How does a small protein grip a surface made mostly of loops, where greasy side chains, charged groups and exposed backbone lie side by side? Burying the first can pay, but burying the others without a partner carries a cost. That is the problem posed by our target, a metal-binding protein from Bacteroidota.

Here is the target: MKKYSLLIILVFIFSCKESVDKKKDIVYLSPDCGCCHDWISHMESNDFVLEKNMDANMYDIKINAGLPIDLASCHTALIKGYFIEGHVPAQDVKRLLKEAPDGIIGLTVPGMPAGINVPGMEVNNEKANFDVFAIDSNGKSSVWAHYE

And here is our starting minibinder, 94 residues long: QELEIAKKEITDDKIRVIVKAEKEEESEGYLNKEYENVLELIKELLKEKKKIKLFLFGRKDMLGLEIYPDGTVKPIFSDSKAFEELINKIKKLN

A model of the two together, with the target as the first chain:
């Protein structure tokens, strides 16, 4: 009985490890970030499944993802191998996944613009004027989408 | 709390500073709320009369600020009341 229990545990450990590494979409956030949870809800309403991690080093997550720190926001998601920084609308993430453009490693909405068109930051009665930026592997930004 | 300046760039029109708020003993990974060393840093940077973009990183939390030569302070991250006292103190440095 003890031999078979050890073998079962080892097989299970290898299987879980591989599955988790290949299927995990994750969002890194500070525990105190209320608007981050609202953005996560927006994404989940648009068919994304995100695992929350509130115990990671936020600086290391952003640097290791290749984010230019000047373009940082409150939370960082890793979705299908891309970084998604801040309050990026779900439609722009869906377009990224569909187009899969060469050399793009992630999207960012820097800071925290507020407006009725900002998912998770709909705290004003007006539309925000903001850009979603695409980031290449050299850390150069380009406009992915513009909102006004 | 001891400050580690991870990056400091000064150009003709702006200053960018990235600070890791490391300490010998963990405060559960959150930024220390006393801020005296941060205020001293900002006071020195304000002498340059340039826009300052400041990022403060604890292990588990972070704060981003834009500080203008006229003393205006704009959070890069909309924050709760947790940083209101720091922001008010920065506004008084000018």
């Amino acid at each position: 009985m003890k031999k078979y229990s050890l073998l079962i545990i080892l097989v299970f450990i290898f299987s879980c490890k591989e599955s988790v590494d290949k299927k995990k979409d994750i969002v890194y956030l500070s525990p105190d970030c209320g608007c981050c949870h609202d953005w996560i809800s927006h994404m989940e309403s648009n068919d994304f499944v995100l695992e929350k991690n509130m115990d990671a080093n936020m600086y290391d997550i952003k640097i290791n993802a290749g984010l230019p720190i000047d373009l940082a926001s409150c939370h960082t998601a890793l979705i299908k191998g891309y970084f998604i920084e801040g309050h990026v609308p779900a439609q722009d993430v869906k377009r990224l996944l569909k187009e899969a453009p060469d050399g793009i490693i992630g999207l960012t909405v820097p800071g925290m613009p507020a407006g009725i068109n900002v998912p998770g930051m709909e705290v004003n009665n007006e539309k925000a004027n903001f850009d979603v930026f695409a980031i290449d592997s050299n850390g150069k930004s380009s406009v992915w989408a513009h909102y006004e | 709390q001891e400050l580690e300046i991870a990056k400091k760039e000064i150009t003709d029109d702006k200053i960018r500073v990235i600070v890791k708020a490391e300490k010998e003993e963990e405060s559960e990974g959150y930024l220390n709320k006393e801020y005296e060393n941060v205020l001293e840093l900002i006071k020195e940077l304000l002498k340059e009369k340039k826009k300052i973009k400041l990022f403060l990183f604890g292990r588990k939390d972070m704060l981003g600020l834009e500080i203008y030569p006229d003393g205006t302070v704009k959070p890069i991250f909309s924050d709760s009341k947790a940083f209101e006292e720091l922001i008010n103190k920065i506004k008084k440095l000018n």

The site includes the target's helical Met58, Tyr59 and Lys62, along with loops bearing Pro31, Asp32, Asp55, Ile69, Asp70, Ala72 to Cys74, Gly111 and Met112. Every structure and outcome here is computed, and none comes from an experiment. We make each mutant from the best design so far, the reference, and changes are always in the binder.

## Positions 59, 62 and 77

We change arginine 59 to glutamine, methionine 62 to threonine and phenylalanine 77 to asparagine. The mutant is predicted to bind far worse. In the reference, Arg59 lies against the target's Asn57, Met62 against its Lys62, and Phe77 across its Ala72, Ser73, Cys74 and Met112. The mutant cannot be placed reliably. Lost nonpolar surface is a plausible cause, but we cannot single out one change.

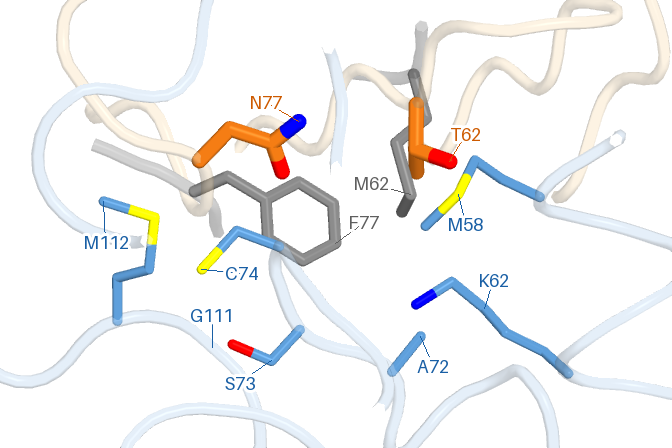
Phenylalanine 77 to asparagine and methionine 62 to threonine, with old side chains gray, new ones orange, and target residues including Lys62, Cys74 and Met112 blue. The close-ups each come from a single predicted structure, whose polar contacts are dashed; the text goes by what most predictions agree on, which may be fewer bonds.

## Position 77

Changing phenylalanine 77 to glutamate is predicted to destabilize the complex. Of the ring's target partners, glutamate keeps only Met112. New hydrogen bonds to the target backbone appear elsewhere, but the binder's Phe55 trades target Ile69 for Ala72. This patch probably suits a broad ring better than a carboxylate, which is costly to strip of water.

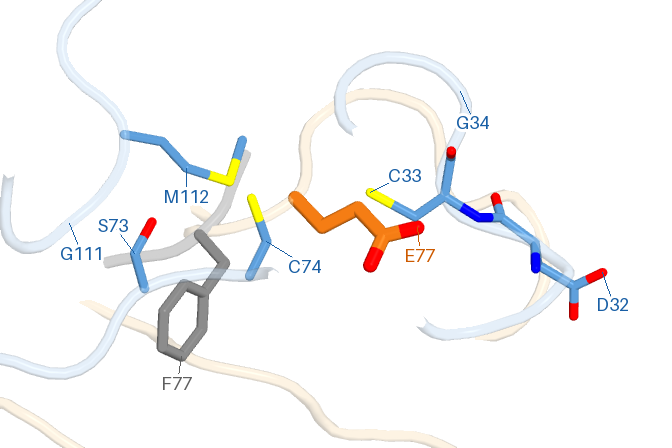
Phenylalanine 77 to glutamate, near target Ser73, Cys74 and Met112.

## Position 57

With phenylalanine 57 changed to leucine, predicted affinity falls. Phe57 projects from a binder strand onto the target's Tyr59, Lys62 and Ile69, whereas the mutant has no dependable binding arrangement. Leucine is also hydrophobic, so the ring's size and flat shape likely matter.

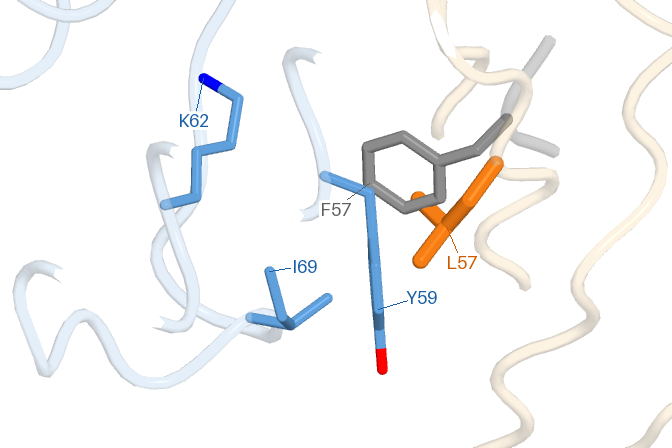
Phenylalanine 57 to leucine, with target Tyr59, Lys62 and Ile69.

## Position 30

Changing tyrosine 30 to methionine is predicted to be beneficial. The loop tyrosine rests on the target's Pro31, while methionine makes no lasting contact with the target. The contacts leave this gain unexplained, and the mutant becomes our reference.

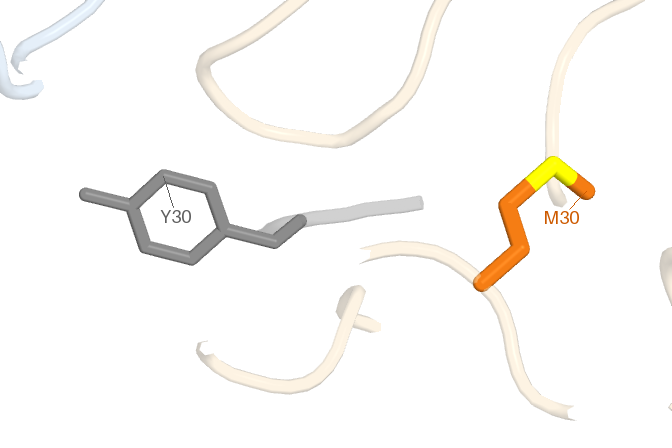
Tyrosine 30 to methionine, with the old binder overlaid on the new pose and no target residue near enough to draw.

## Positions 16 and 55

Next come arginine 16 to asparagine and phenylalanine 55 to histidine, both on strands. This mutant ranks higher. Arg16 forms a salt bridge with the target's Asp70, which Asn16 only grazes. Phe55 contacts target Ile69 and Asp70, and His55 retains Asp70. Meanwhile, the binder's Lys23 gains a salt bridge to target Asp60. A polar ring may be a better neighbor for a carboxylate, though this mutant cannot separate the changes. We keep both.

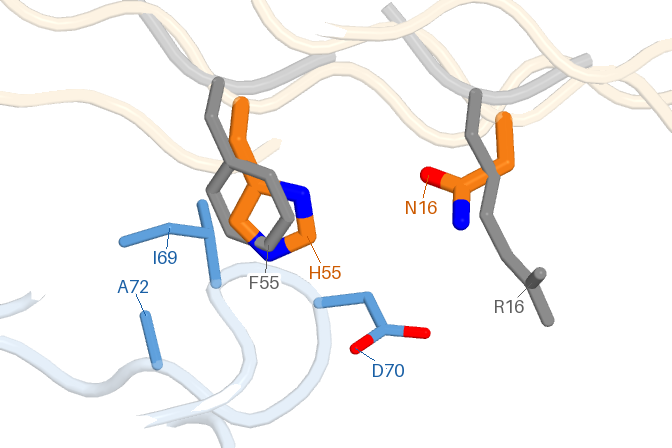
Phenylalanine 55 to histidine and arginine 16 to asparagine, beside target Ile69, Asp70 and Ala72.

## Positions 22, 60 and 77

Together, glutamate 22 to valine, lysine 60 to asparagine and phenylalanine 77 to tyrosine are predicted to stabilize the complex. Position 22 has no persistent target contact either way. Asn60 replaces lysine's salt bridge to target Asp55 with a hydrogen bond, and adds contact with target Pro31 and a hydrogen bond to the Met54 backbone. The binder's Arg59 now makes a salt bridge to that same aspartate.

Tyr77 keeps a ring on the target's Ala72 and Ser73, exchanging Met112 for Cys74 and Gly111. Elsewhere, binder His55 leaves target Asp70, and binder Asp79 leaves target Ser30 and Cys33. The short amide and the preserved ring may both suit these loops, but credit belongs to the set, and all three changes go forward.

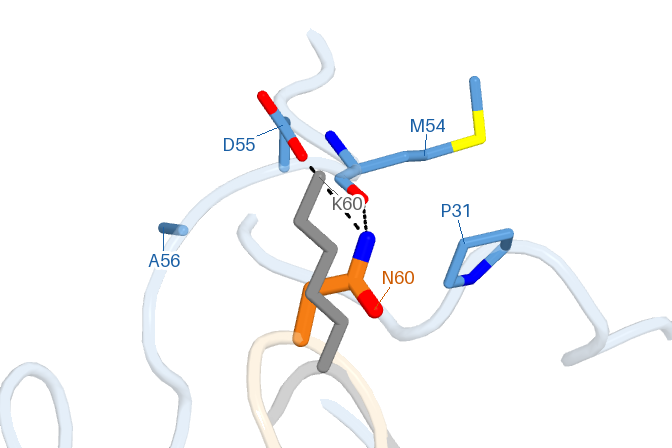
Lysine 60 to asparagine, among target Pro31, Met54, Asp55 and Ala56.

## Position 6

Changing alanine 6 to tryptophan is predicted to be deleterious. Both strand residues touch the target's Tyr59, so the large ring finds no new partner, and the binder's Asn60 loses its hydrogen bond to target Asp55. Perhaps the bulk nudges the binder out of position.

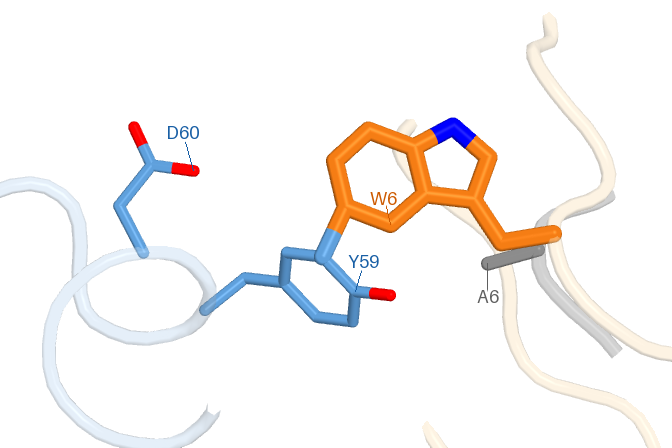
Alanine 6 to tryptophan, next to target Tyr59 and Asp60.

## Position 59

When we change arginine 59 to tyrosine, predicted affinity rises. The loop arginine's salt bridge to target Asp55 gives way to a hydrogen bond with that residue's backbone, and the binder's Ala82 settles against target Asp32. An exposed salt bridge may be worth little against competition from water. Asn60 loses its hydrogen bond to Asp55 here too, so that loss alone probably does not explain the tryptophan result. This is our new reference.

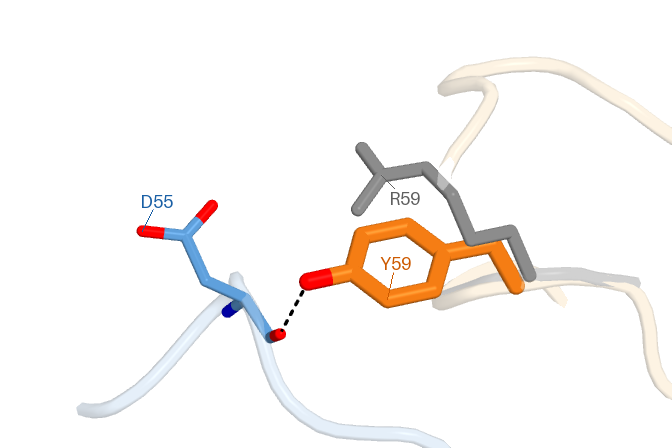
Arginine 59 to tyrosine, alongside target Asp55.

## Position 76

The mutant with isoleucine 76 changed to lysine ranks lower. Ile76 just brushes the target's Gly111 and Met112, while Lys76 makes a backbone-to-backbone hydrogen bond with Met112. However, binder Asn60 loses its packing against target Pro31 and Asp55, and binder Tyr77 loses target Cys74. The local gain seems to come at the expense of the wider fit.

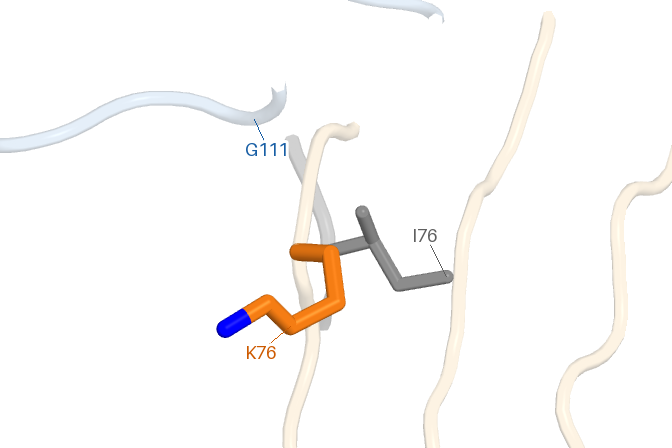
Isoleucine 76 to lysine, near target Gly111.

## Position 35

Changing tyrosine 35 to phenylalanine is predicted to weaken binding. Neither version of this helix residue steadily touches the target, yet binder Ala82 loses target Asp32. Any effect of the missing hydroxyl is presumably indirect.

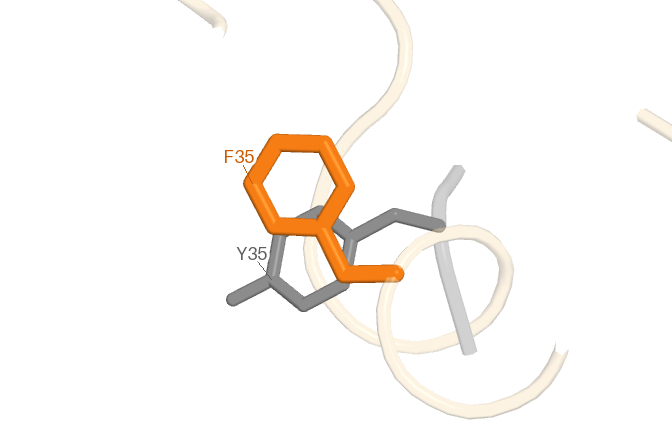
Tyrosine 35 to phenylalanine, with no target residue close enough to show.

## Positions 18 and 24

With isoleucine 18 to valine and glutamate 24 to lysine, the design is predicted to bind worse. Val18, on a strand, still meets the target's Tyr59 and Ile69, and position 24 stays clear of the interface. Binder Ala82 again parts from target Asp32. Either the smaller side chain or the reversed charge could be responsible.

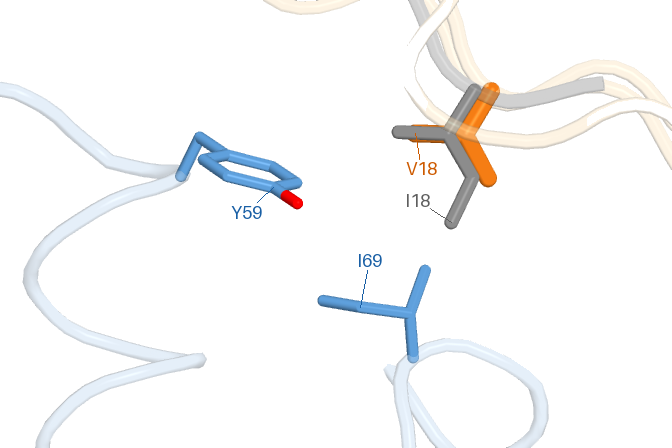
Isoleucine 18 to valine, against target Tyr59 and Ile69.

## Positions 55 and 74

Changing histidine 55 to phenylalanine and lysine 74 to arginine is predicted to destabilize the complex. His55 now rests on the target's Ile69, and phenylalanine extends to Asp70 and Ala72 as well. The binder's position 74 has no stable target contact, and its Ala82 loses target Asp32. Touching more residues need not mean a better fit.

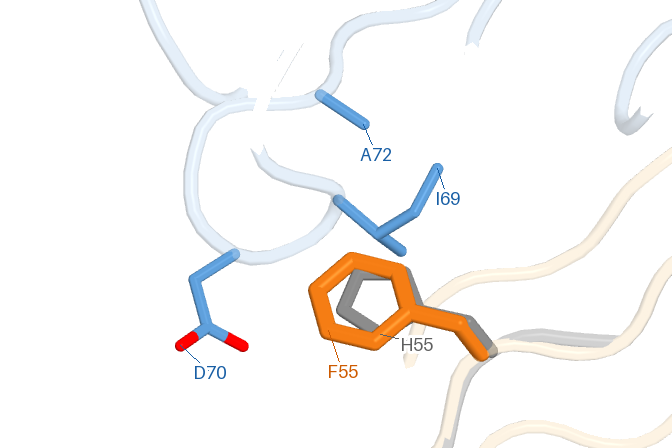
Histidine 55 to phenylalanine, with target Ile69, Asp70 and Ala72.

## Position 18

On its own, isoleucine 18 to valine lowers predicted affinity. The target partners remain Tyr59 and Ile69, while binder Ala82 loses target Asp32. So this change is unfavorable even without the charge reversal, plausibly because one carbon fewer leaves the hydrophobic packing looser.

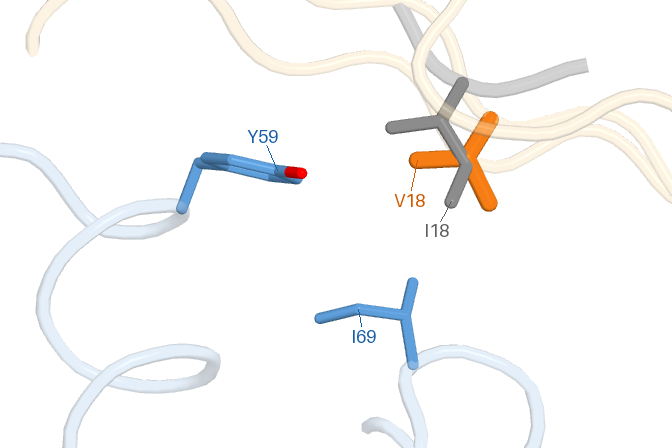
Isoleucine 18 to valine, between target Tyr59 and Ile69.

## Positions 61, 76 and 83

Now we combine aspartate 61 to glutamine, isoleucine 76 to tyrosine and phenylalanine 83 to lysine, all in loops. Predicted affinity falls sharply. Tyr76 reaches the target's Pro110 and Gly111 and hydrogen bonds to the backbone of Asp70 and Met112. But positions 61 and 83 give up their faint contacts with target Ser30 and Asp32, and binder Asn60 and Ala82 lose their packing on target Asp55 and Asp32. As with lysine at 76, one edge may tighten while another loosens, though blame cannot be divided.

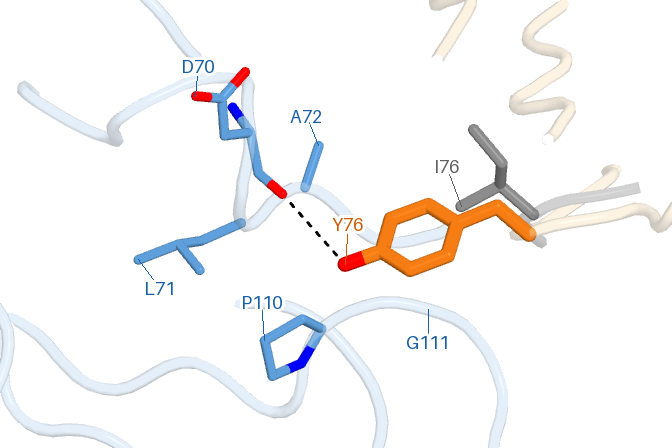
Isoleucine 76 to tyrosine, near target Asp70, Pro110 and Gly111.

## Position 55

Histidine 55 to phenylalanine, alone, is predicted to be strongly deleterious. Phenylalanine keeps target Ile69 and adds Asp70. The binder's Tyr59 gains a hydrogen bond to target Asp55, while its Ala82 loses target Asp32. Pressing a nonpolar ring against a carboxylate may be costly, which fits both earlier comparisons at this position. The contacts do not explain why the drop is milder with arginine at binder position 74.

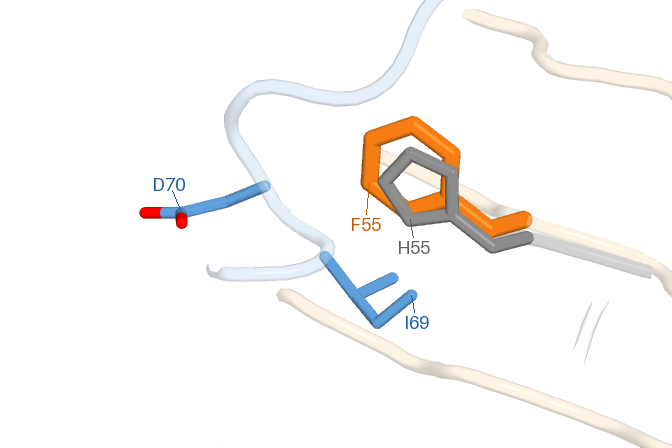
Histidine 55 to phenylalanine, beside target Ile69 and Asp70.

## What the target asks for

Our best design is the reference established by arginine 59 to tyrosine. It carries Asn16, Val22, Met30, His55, Tyr59, Asn60 and Tyr77, has a confidently modelled interface, and is predicted to bind far better than the start.

Its sequence is: QELEIAKKEITDDKINVIVKAVKEEESEGMLNKEYENVLELIKELLKEKKKIKLHLFGYNDMLGLEIYPDGTVKPIYSDSKAFEELINKIKKLN

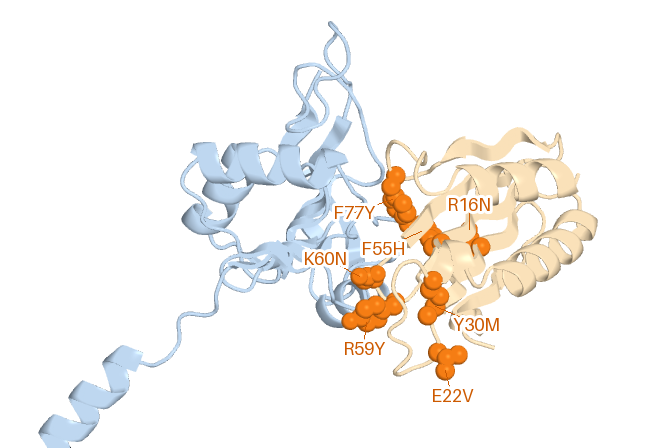
The final complex, with the target pale blue, the binder pale orange and side chains that differ from the start as orange spheres.

The predictions favor a close hydrophobic fit around the target's Tyr59 and Ile69, supplied by a small Ala6, a full-sized Ile18 and an aromatic Phe57, with the binder's Met62 against target Met58, Lys62 and Cys74. They favor histidine over phenylalanine at binder position 55, and an aromatic ring at 77 to cover target Ala72 to Cys74.

Near the target's Asp55, they favor neutral hydrogen-bonding residues that engage the backbone: tyrosine at binder position 59 and, with less direct evidence, asparagine at 60. Contact between binder Ala82 and target Asp32 accompanies the best ranking, although it may be only a sign of good fit.

They disfavor tryptophan at binder position 6, smaller side chains at 18 or 57, phenylalanine at 35, lysine at 76 and glutamate at 77. Above all, they favor judging the whole interface, since an added contact often comes with a loss elsewhere.